# Side-chain replacements in a minibinder against a DUF1573 protein

The target was a DUF1573 domain-containing protein from Bacteroidota.

Target sequence: MFLAAMTIQAQDKPATPHDSIVFAATTHDYGTIVQASDGSCVFAFTNKGKAPIVLNDVKASCGCTVPEWTRTPVAPGEKGSIKVTYNTNNIGAFTKSITVNSNAVNSPLVLIIKGTVTAKQ

Starting minibinder sequence: GLSEEEREFRIYLLDQILDALFELSHMYARIIEKLKEKAKNGSKKYKRKAKRYMRYLDEIVFYYLIFMREKRRLEAQ

Predicted complex (target, then binder):
Amino acid sequence: MFLAAMTIQAQDKPATPHDSIVFAATTHDYGTIVQASDGSCVFAFTNKGKAPIVLNDVKASCGCTVPEWTRTPVAPGEKGSIKVTYNTNNIGAFTKSITVNSNAVNSPLVLIIKGTVTAKQ
Amino acid sequence: GLSEEEREFRIYLLDQILDALFELSHMYARIIEKLKEKAKNGSKKYKRKAKRYMRYLDEIVFYYLIFMREKRRLEAQ
């Protein structure tokens, strides 16, 4: 009985998962950059859902990557950001993840930064 | 659990609290930005004050999340 009712409810096509945090891009590629250059980038997002979004925590995979993020609730249709700064004194190729925890339906979500740092001449 | 009337009243009260915390969080965010601007010449006084207000903002947002979770719980009944 309840399975048939649930099947009928599922046929009403639930709303898309746009009740959620939506990033313009989830990967930032620095390409090749010189040691000690500016390692910052910004991941902009929009609240496409119907409820305010709060970023509970934003954590990088290593201490070499420092996130800063919108701390206030982000109303539906409004924008927020996560600024990520990589320590470009670390020479070599890198790929680092940033885990974004929020009350959005698509949380947790992972952002990626990557690039290659070359030595100063 | 709760009657429909009781549930609706609690949701109404939660909405009032959430609206107030939302406005307060944004007010504190503006204060913090002003304090950071005053601190950019190296003033340790304004830097410490900005950090203290950031802790207050984190607390406001923590309660915002708690009340938001309770509202969603009531709406799911």

Every structure and effect described here came from computational prediction, and none was measured.

1. The first design changed serine 25 to tryptophan in the binder's first helix. The starting binder could not be placed reliably on the target, so the serine had no assignable partners. Owing to this replacement, the predicted complex weakened. The placement stayed uncertain, and the starting sequence remained the incumbent.

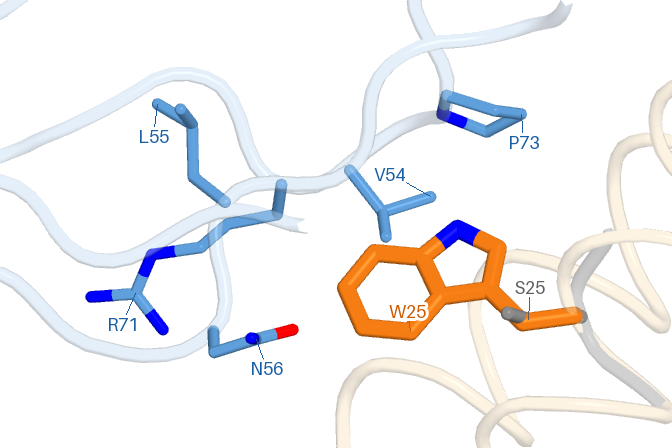
Serine 25 (gray) to tryptophan (orange), with target Val54, Leu55, Asn56, Arg71 and Pro73 in blue and the old binder superposed on the new pose. Dashes in these pictures mark polar contacts in a single prediction; the text follows the consensus of the predictions, so the two can differ.

2. Next came histidine 26 to asparagine, one residue along and likewise without defined contacts. In models of the complex, this variant bound less favorably than the incumbent. No dependable arrangement emerged to explain why an amide fared worse than the ring.

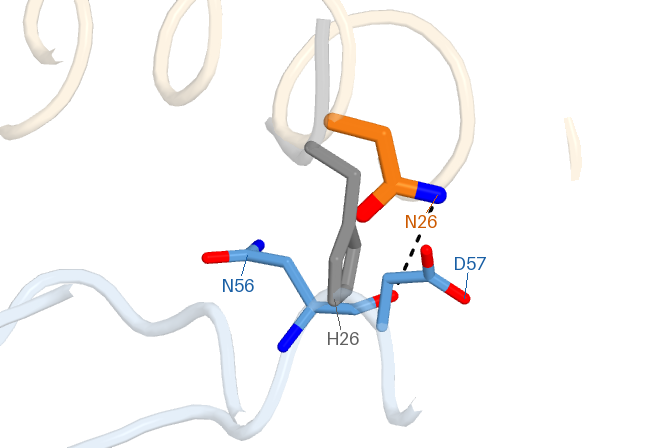
Histidine 26 to asparagine, with target Asn56 and Asp57.

3. This design changed serine 25 to phenylalanine, with the serine's partners still unknown. For binding to the target, the replacement was predicted to be detrimental. A second aromatic side chain had now lost to the small hydroxyl, though the unsettled geometry gave no way to tell whether bulk was the cause.

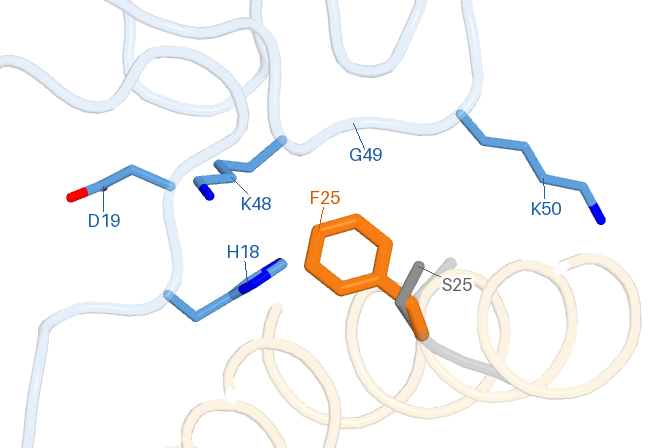
Serine 25 to phenylalanine, with target His18, Asp19, Lys48, Gly49 and Lys50.

4. Phenylalanine 22 to leucine exchanged a first-helix ring, whose contacts were undefined, for a smaller branched side chain. Predicted affinity diminished relative to the incumbent. The binder still lacked a trustworthy position, so the loss had no structural explanation.

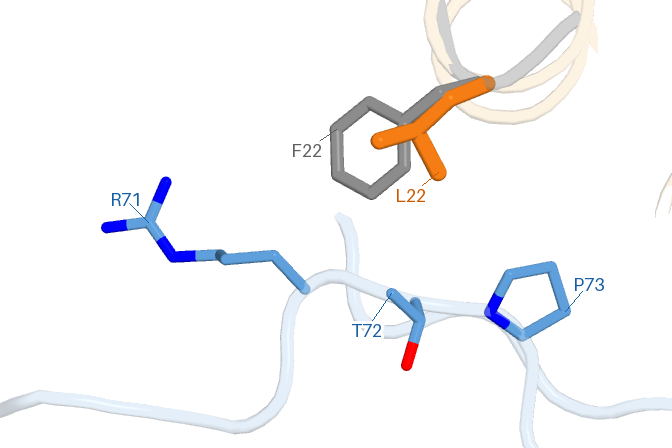
Phenylalanine 22 to leucine, with target Arg71, Thr72 and Pro73.

5. In the binder's second helix, leucine 57 to glutamine put a polar amide in place of a hydrocarbon with no established partners. With this replacement, the computed affinity fell. A loss of nonpolar surface may have mattered, but the glutamine's contacts could not be read either.

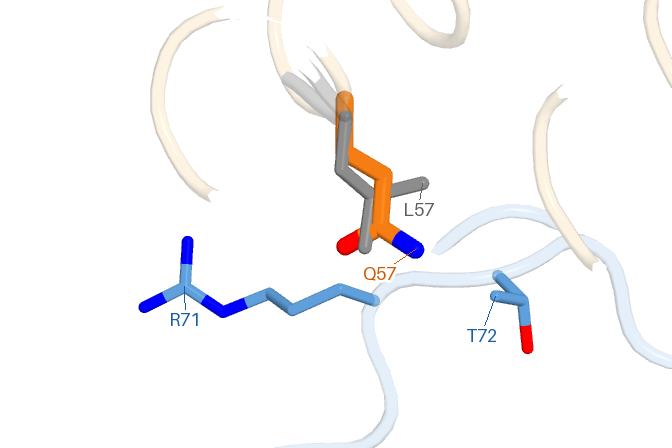
Leucine 57 to glutamine, with target Arg71 and Thr72.

6. Phenylalanine 22 to methionine and serine 25 to tyrosine came together, both at first-helix sites without known contacts. This variant's predicted engagement with the target remained about steady. Its placement was still unresolved, and the two replacements could have been individually neutral or could have offset each other. The incumbent was kept.

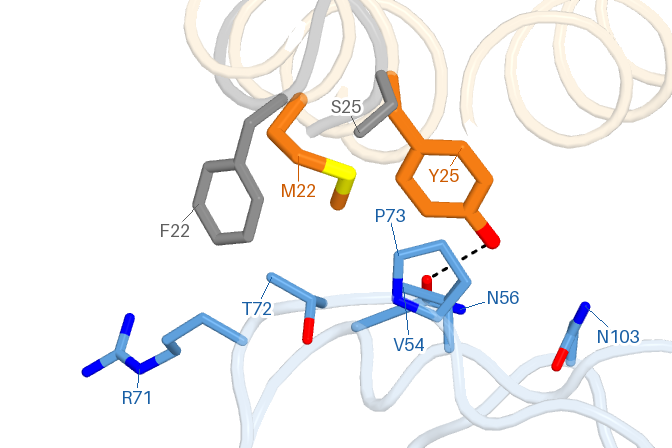
Phenylalanine 22 to methionine and serine 25 to tyrosine, with target Val54, Asn56, Arg71, Thr72, Pro73 and Asn103.

7. Serine 25 to tryptophan, leucine 57 to tyrosine and tyrosine 64 to methionine altered both helices, at sites with no assignable partners. Owing to the combination, the modelled complex weakened. It did not settle into a definite arrangement. The tryptophan had already been unfavorable alone, but the shares of the other two replacements could not be separated.

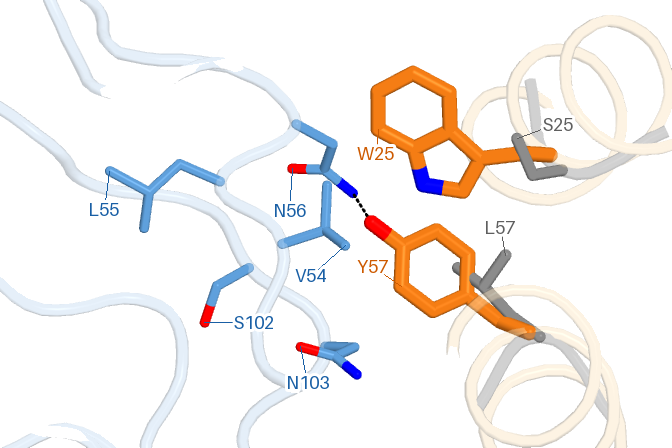
Leucine 57 to tyrosine and serine 25 to tryptophan, with target Val54, Leu55, Asn56, Ser102 and Asn103.

8. Aspartate 58 to tryptophan and valine 61 to phenylalanine put two rings about a turn apart on the second helix, where the old contacts were undetermined. In the modelled complex, the variant bound less favorably than the incumbent. Added aromatic surface did not anchor the binder, and lost charge could not be distinguished from added bulk as the cause.

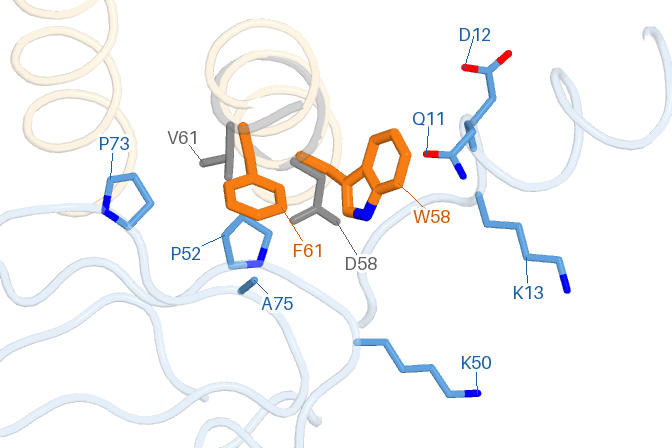
Valine 61 to phenylalanine and aspartate 58 to tryptophan, with target residues including Lys50, Pro52, Pro73 and Ala75.

9. Tyrosine 64 to lysine traded a second-helix ring of unknown contacts for a flexible, positively charged chain. The replacement was computed to be detrimental to binding. The ring may have been useful, although the binder's position was too uncertain to show how.

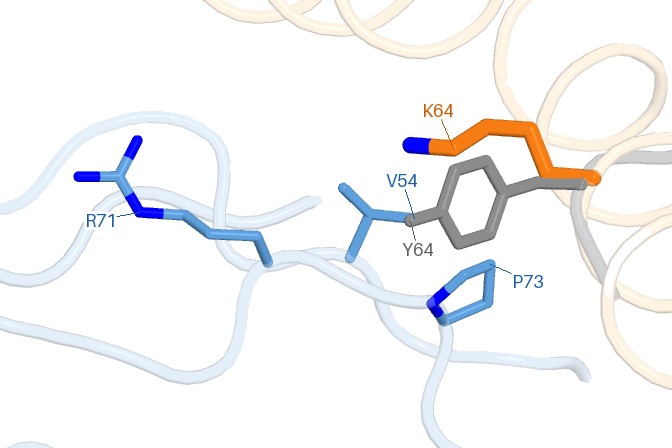
Tyrosine 64 to lysine, with target Val54, Arg71 and Pro73.

10. Leucine 57 to serine and aspartate 58 to glutamate shortened one side chain and lengthened its neighbor, neither having defined partners. Expected affinity diminished against the incumbent, which was still the starting sequence. No reliable contacts appeared. The result echoed the polar replacement at 57 in design 5, but the glutamate could also have contributed.

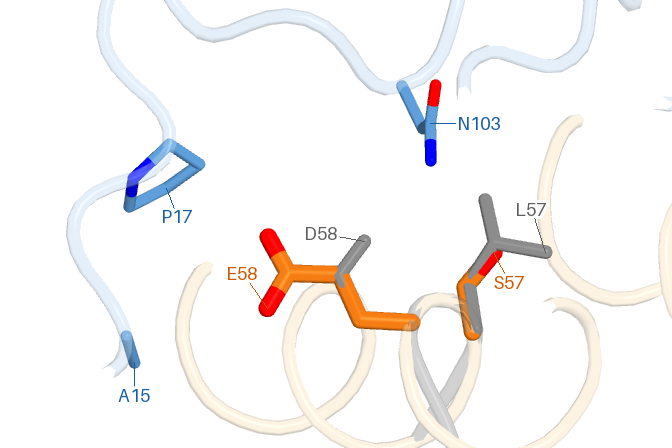
Aspartate 58 to glutamate and leucine 57 to serine, with target Ala15, Pro17 and Asn103.

11. Methionine 54 to glutamate introduced a negative charge on the second helix, at another site without assignable contacts. With this replacement, predicted affinity rose, and the design became the incumbent. The binder now had a definite position, with its Leu57 and Asp58 at target Arg71 and its Tyr64 against target Pro52, Val54 and Pro73. The new Glu54 itself made no persistent contact, so direct interactions did not explain the gain. Longer-range attraction to target Arg71 was one possibility.

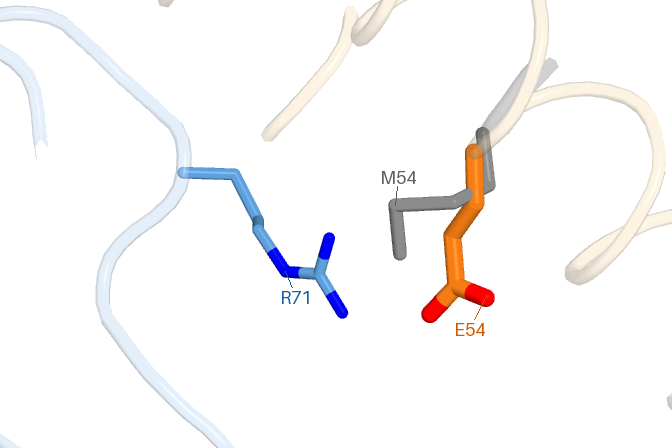
Methionine 54 to glutamate, with target Arg71.

12. This design combined leucine 57 to phenylalanine, aspartate 58 to serine and tyrosine 64 to leucine. In the incumbent, Leu57 lay against target Arg71 and Thr72, Asp58 formed a salt bridge with that arginine, and Tyr64 covered target Pro52, Val54 and Pro73. The variant's predicted engagement faded sharply. The binder lost its defined position, plausibly because a charge pair and an aromatic contact went at once, though no single replacement could be blamed.

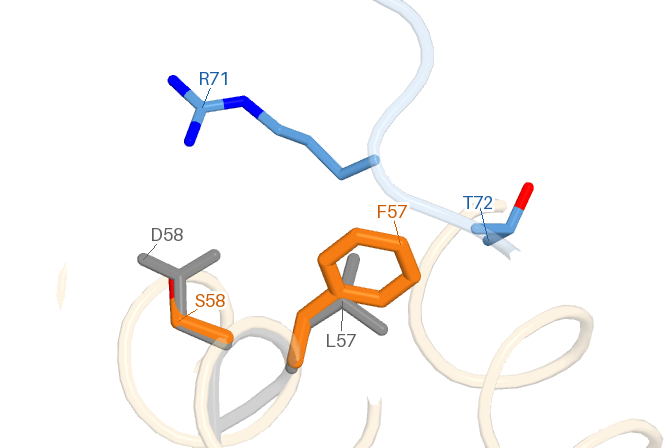
Leucine 57 to phenylalanine and aspartate 58 to serine, superposed on the earlier pose, with target Arg71 and Thr72.

13. Phenylalanine 22 to leucine was paired with methionine 68 to tyrosine in the second helix. Binder Phe22 had rested on target Pro73 and Ala75, while Met68 only grazed target Pro52 and Asn103. Owing to the pair, the predicted complex strengthened greatly, and this design became the incumbent. Leu22 kept the contact with target Pro73, and Tyr68 settled against target Ala51 and Pro52. Elsewhere, binder Val61 gained target Pro73, while binder His26, Leu57 and Tyr64 lost target Pro73, Thr72 and Val54, respectively. Aromatic rings sit well against proline, making the tyrosine an attractive explanation. Leucine alone had been unfavorable in design 4, but that binder lacked Glu54, so the credit stayed with the pair.

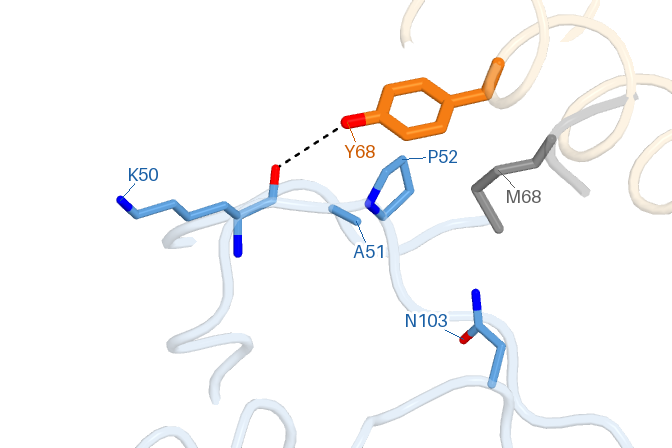
Methionine 68 to tyrosine, with target Lys50, Ala51, Pro52 and Asn103.

14. Tyrosine 64 to leucine was then made alone. The incumbent's ring lay against target Pro52 and Pro73. In models of the complex, the variant bound far less favorably than the incumbent. It could no longer be placed reliably, which suggested that hydrophobicity was not enough here and that the two prolines needed the tyrosine's broad face. That reading also fitted the losses in the earlier designs carrying methionine, lysine or leucine at 64.

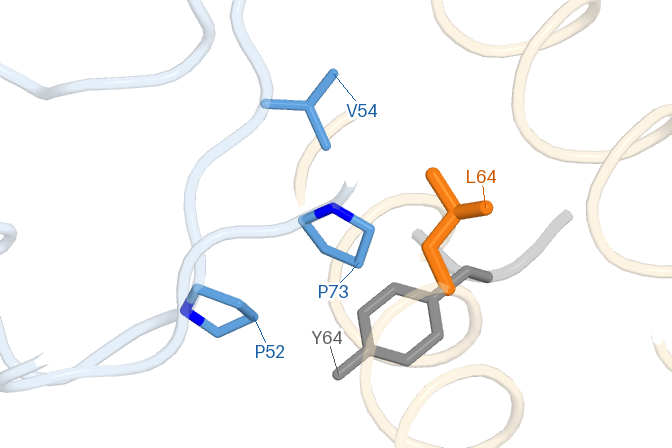
Tyrosine 64 to leucine, with target Pro52, Val54 and Pro73.

15. Aspartate 19 to alanine, in the first helix, accompanied two reversions, leucine 22 to phenylalanine and tyrosine 68 to methionine. Binder Asp19 had no lasting target contact, Leu22 touched target Pro73, and Tyr68 lay on target Ala51 and Pro52. For binding, the set was predicted to be strongly detrimental. Phe22 regained target Ala75, but Met68 reached only target Pro52, and binder Val61 lost target Pro73. Binder Tyr64 recovered target Val54, and binder Arg72 formed a salt bridge with the target's own Asp19. These additions evidently did not compensate. Undoing design 13 was the simplest explanation, although the alanine's effect was not isolated.

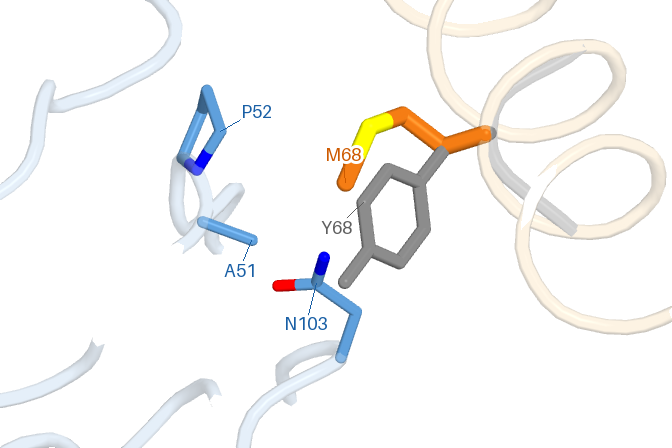
Tyrosine 68 to methionine, with target Ala51, Pro52 and Asn103.

16. Lysine 47 to glutamate, arginine 48 to lysine and valine 61 to alanine all fell in the second helix. The first two sites had no regular contact with the target, whereas Val61 sat against target Val54 and Pro73. With these replacements, computed affinity rose, and the design became the incumbent. Ala61 kept both partners, binder Leu57 regained target Thr72, and binder Leu65 reached target Asn103. The smaller side chain may have let the helix sit closer, and alanine also favors helices more than valine does. The changes at 47 and 48, which made the binder more negative, could have contributed too.

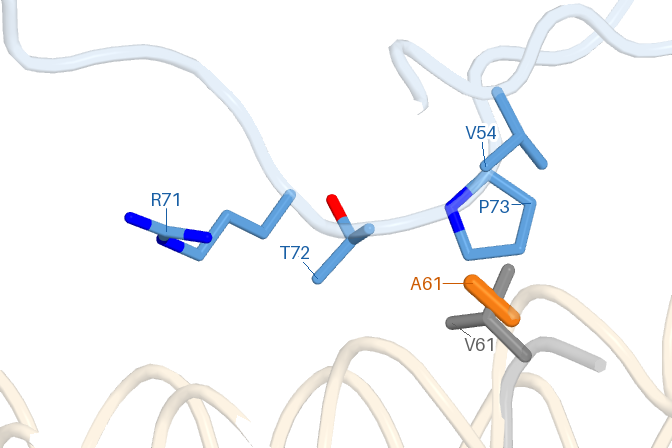
Valine 61 to alanine, with target Val54, Arg71, Thr72 and Pro73.

Design 16 was the best overall, with a confidently modelled interface and predicted binding far better than that of the start. It carried Glu54 from design 11, Leu22 and Tyr68 from design 13, and its own Glu47, Lys48 and Ala61.

Final sequence: GLSEEEREFRIYLLDQILDALLELSHMYARIIEKLKEKAKNGSKKYEKKAKRYERYLDEIAFYYLIFYREKRRLEAQ

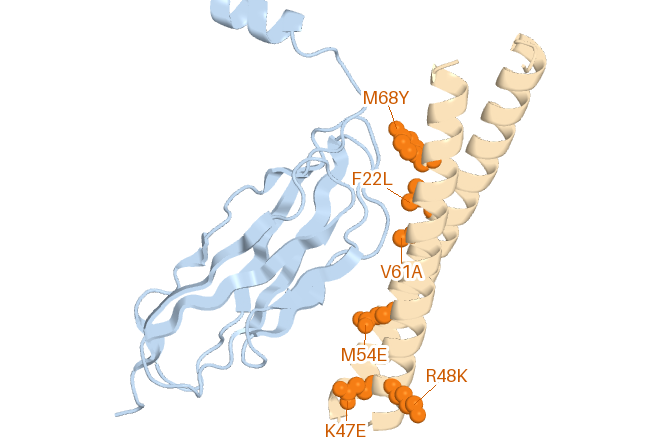
The whole final complex, with the target in pale blue, the binder in pale orange and side chains that differ from the start as orange spheres.

The predictions favored a binder that laid its second helix across a site made mostly of target loops, with tyrosines against the prolines. Binder Tyr64 spanned target Pro52 and Pro73 and had the clearest support from single replacements. Binder Tyr68 covered target Ala51 and Pro52 and, in the final model, hydrogen-bonded to the backbone of target Lys50.

Around those rings, the preferred side chains were aliphatic: a small Ala61 against target Val54 and Pro73, Leu65 against target Val54 and Asn103, and Leu22 against target Pro73. Target Arg71 was best met by acids beside a nonpolar residue. Binder Glu54 and Asp58 both formed salt bridges with it in the final complex, while Leu57 lay along it and target Thr72. Binder Ser25 and His26 also rested on that threonine.

The predictions argued against removing either tyrosine, making position 57 polar or giving up the acid at 58, although the evidence at 58 and 68 came only from combined replacements. Aromatic bulk at 25 and asparagine at 26 brought no benefit, but both were tried before the binder had a defined position. Such early results deserved caution, since leucine at 22 lost at that stage and still belonged to the design the predictions favored most.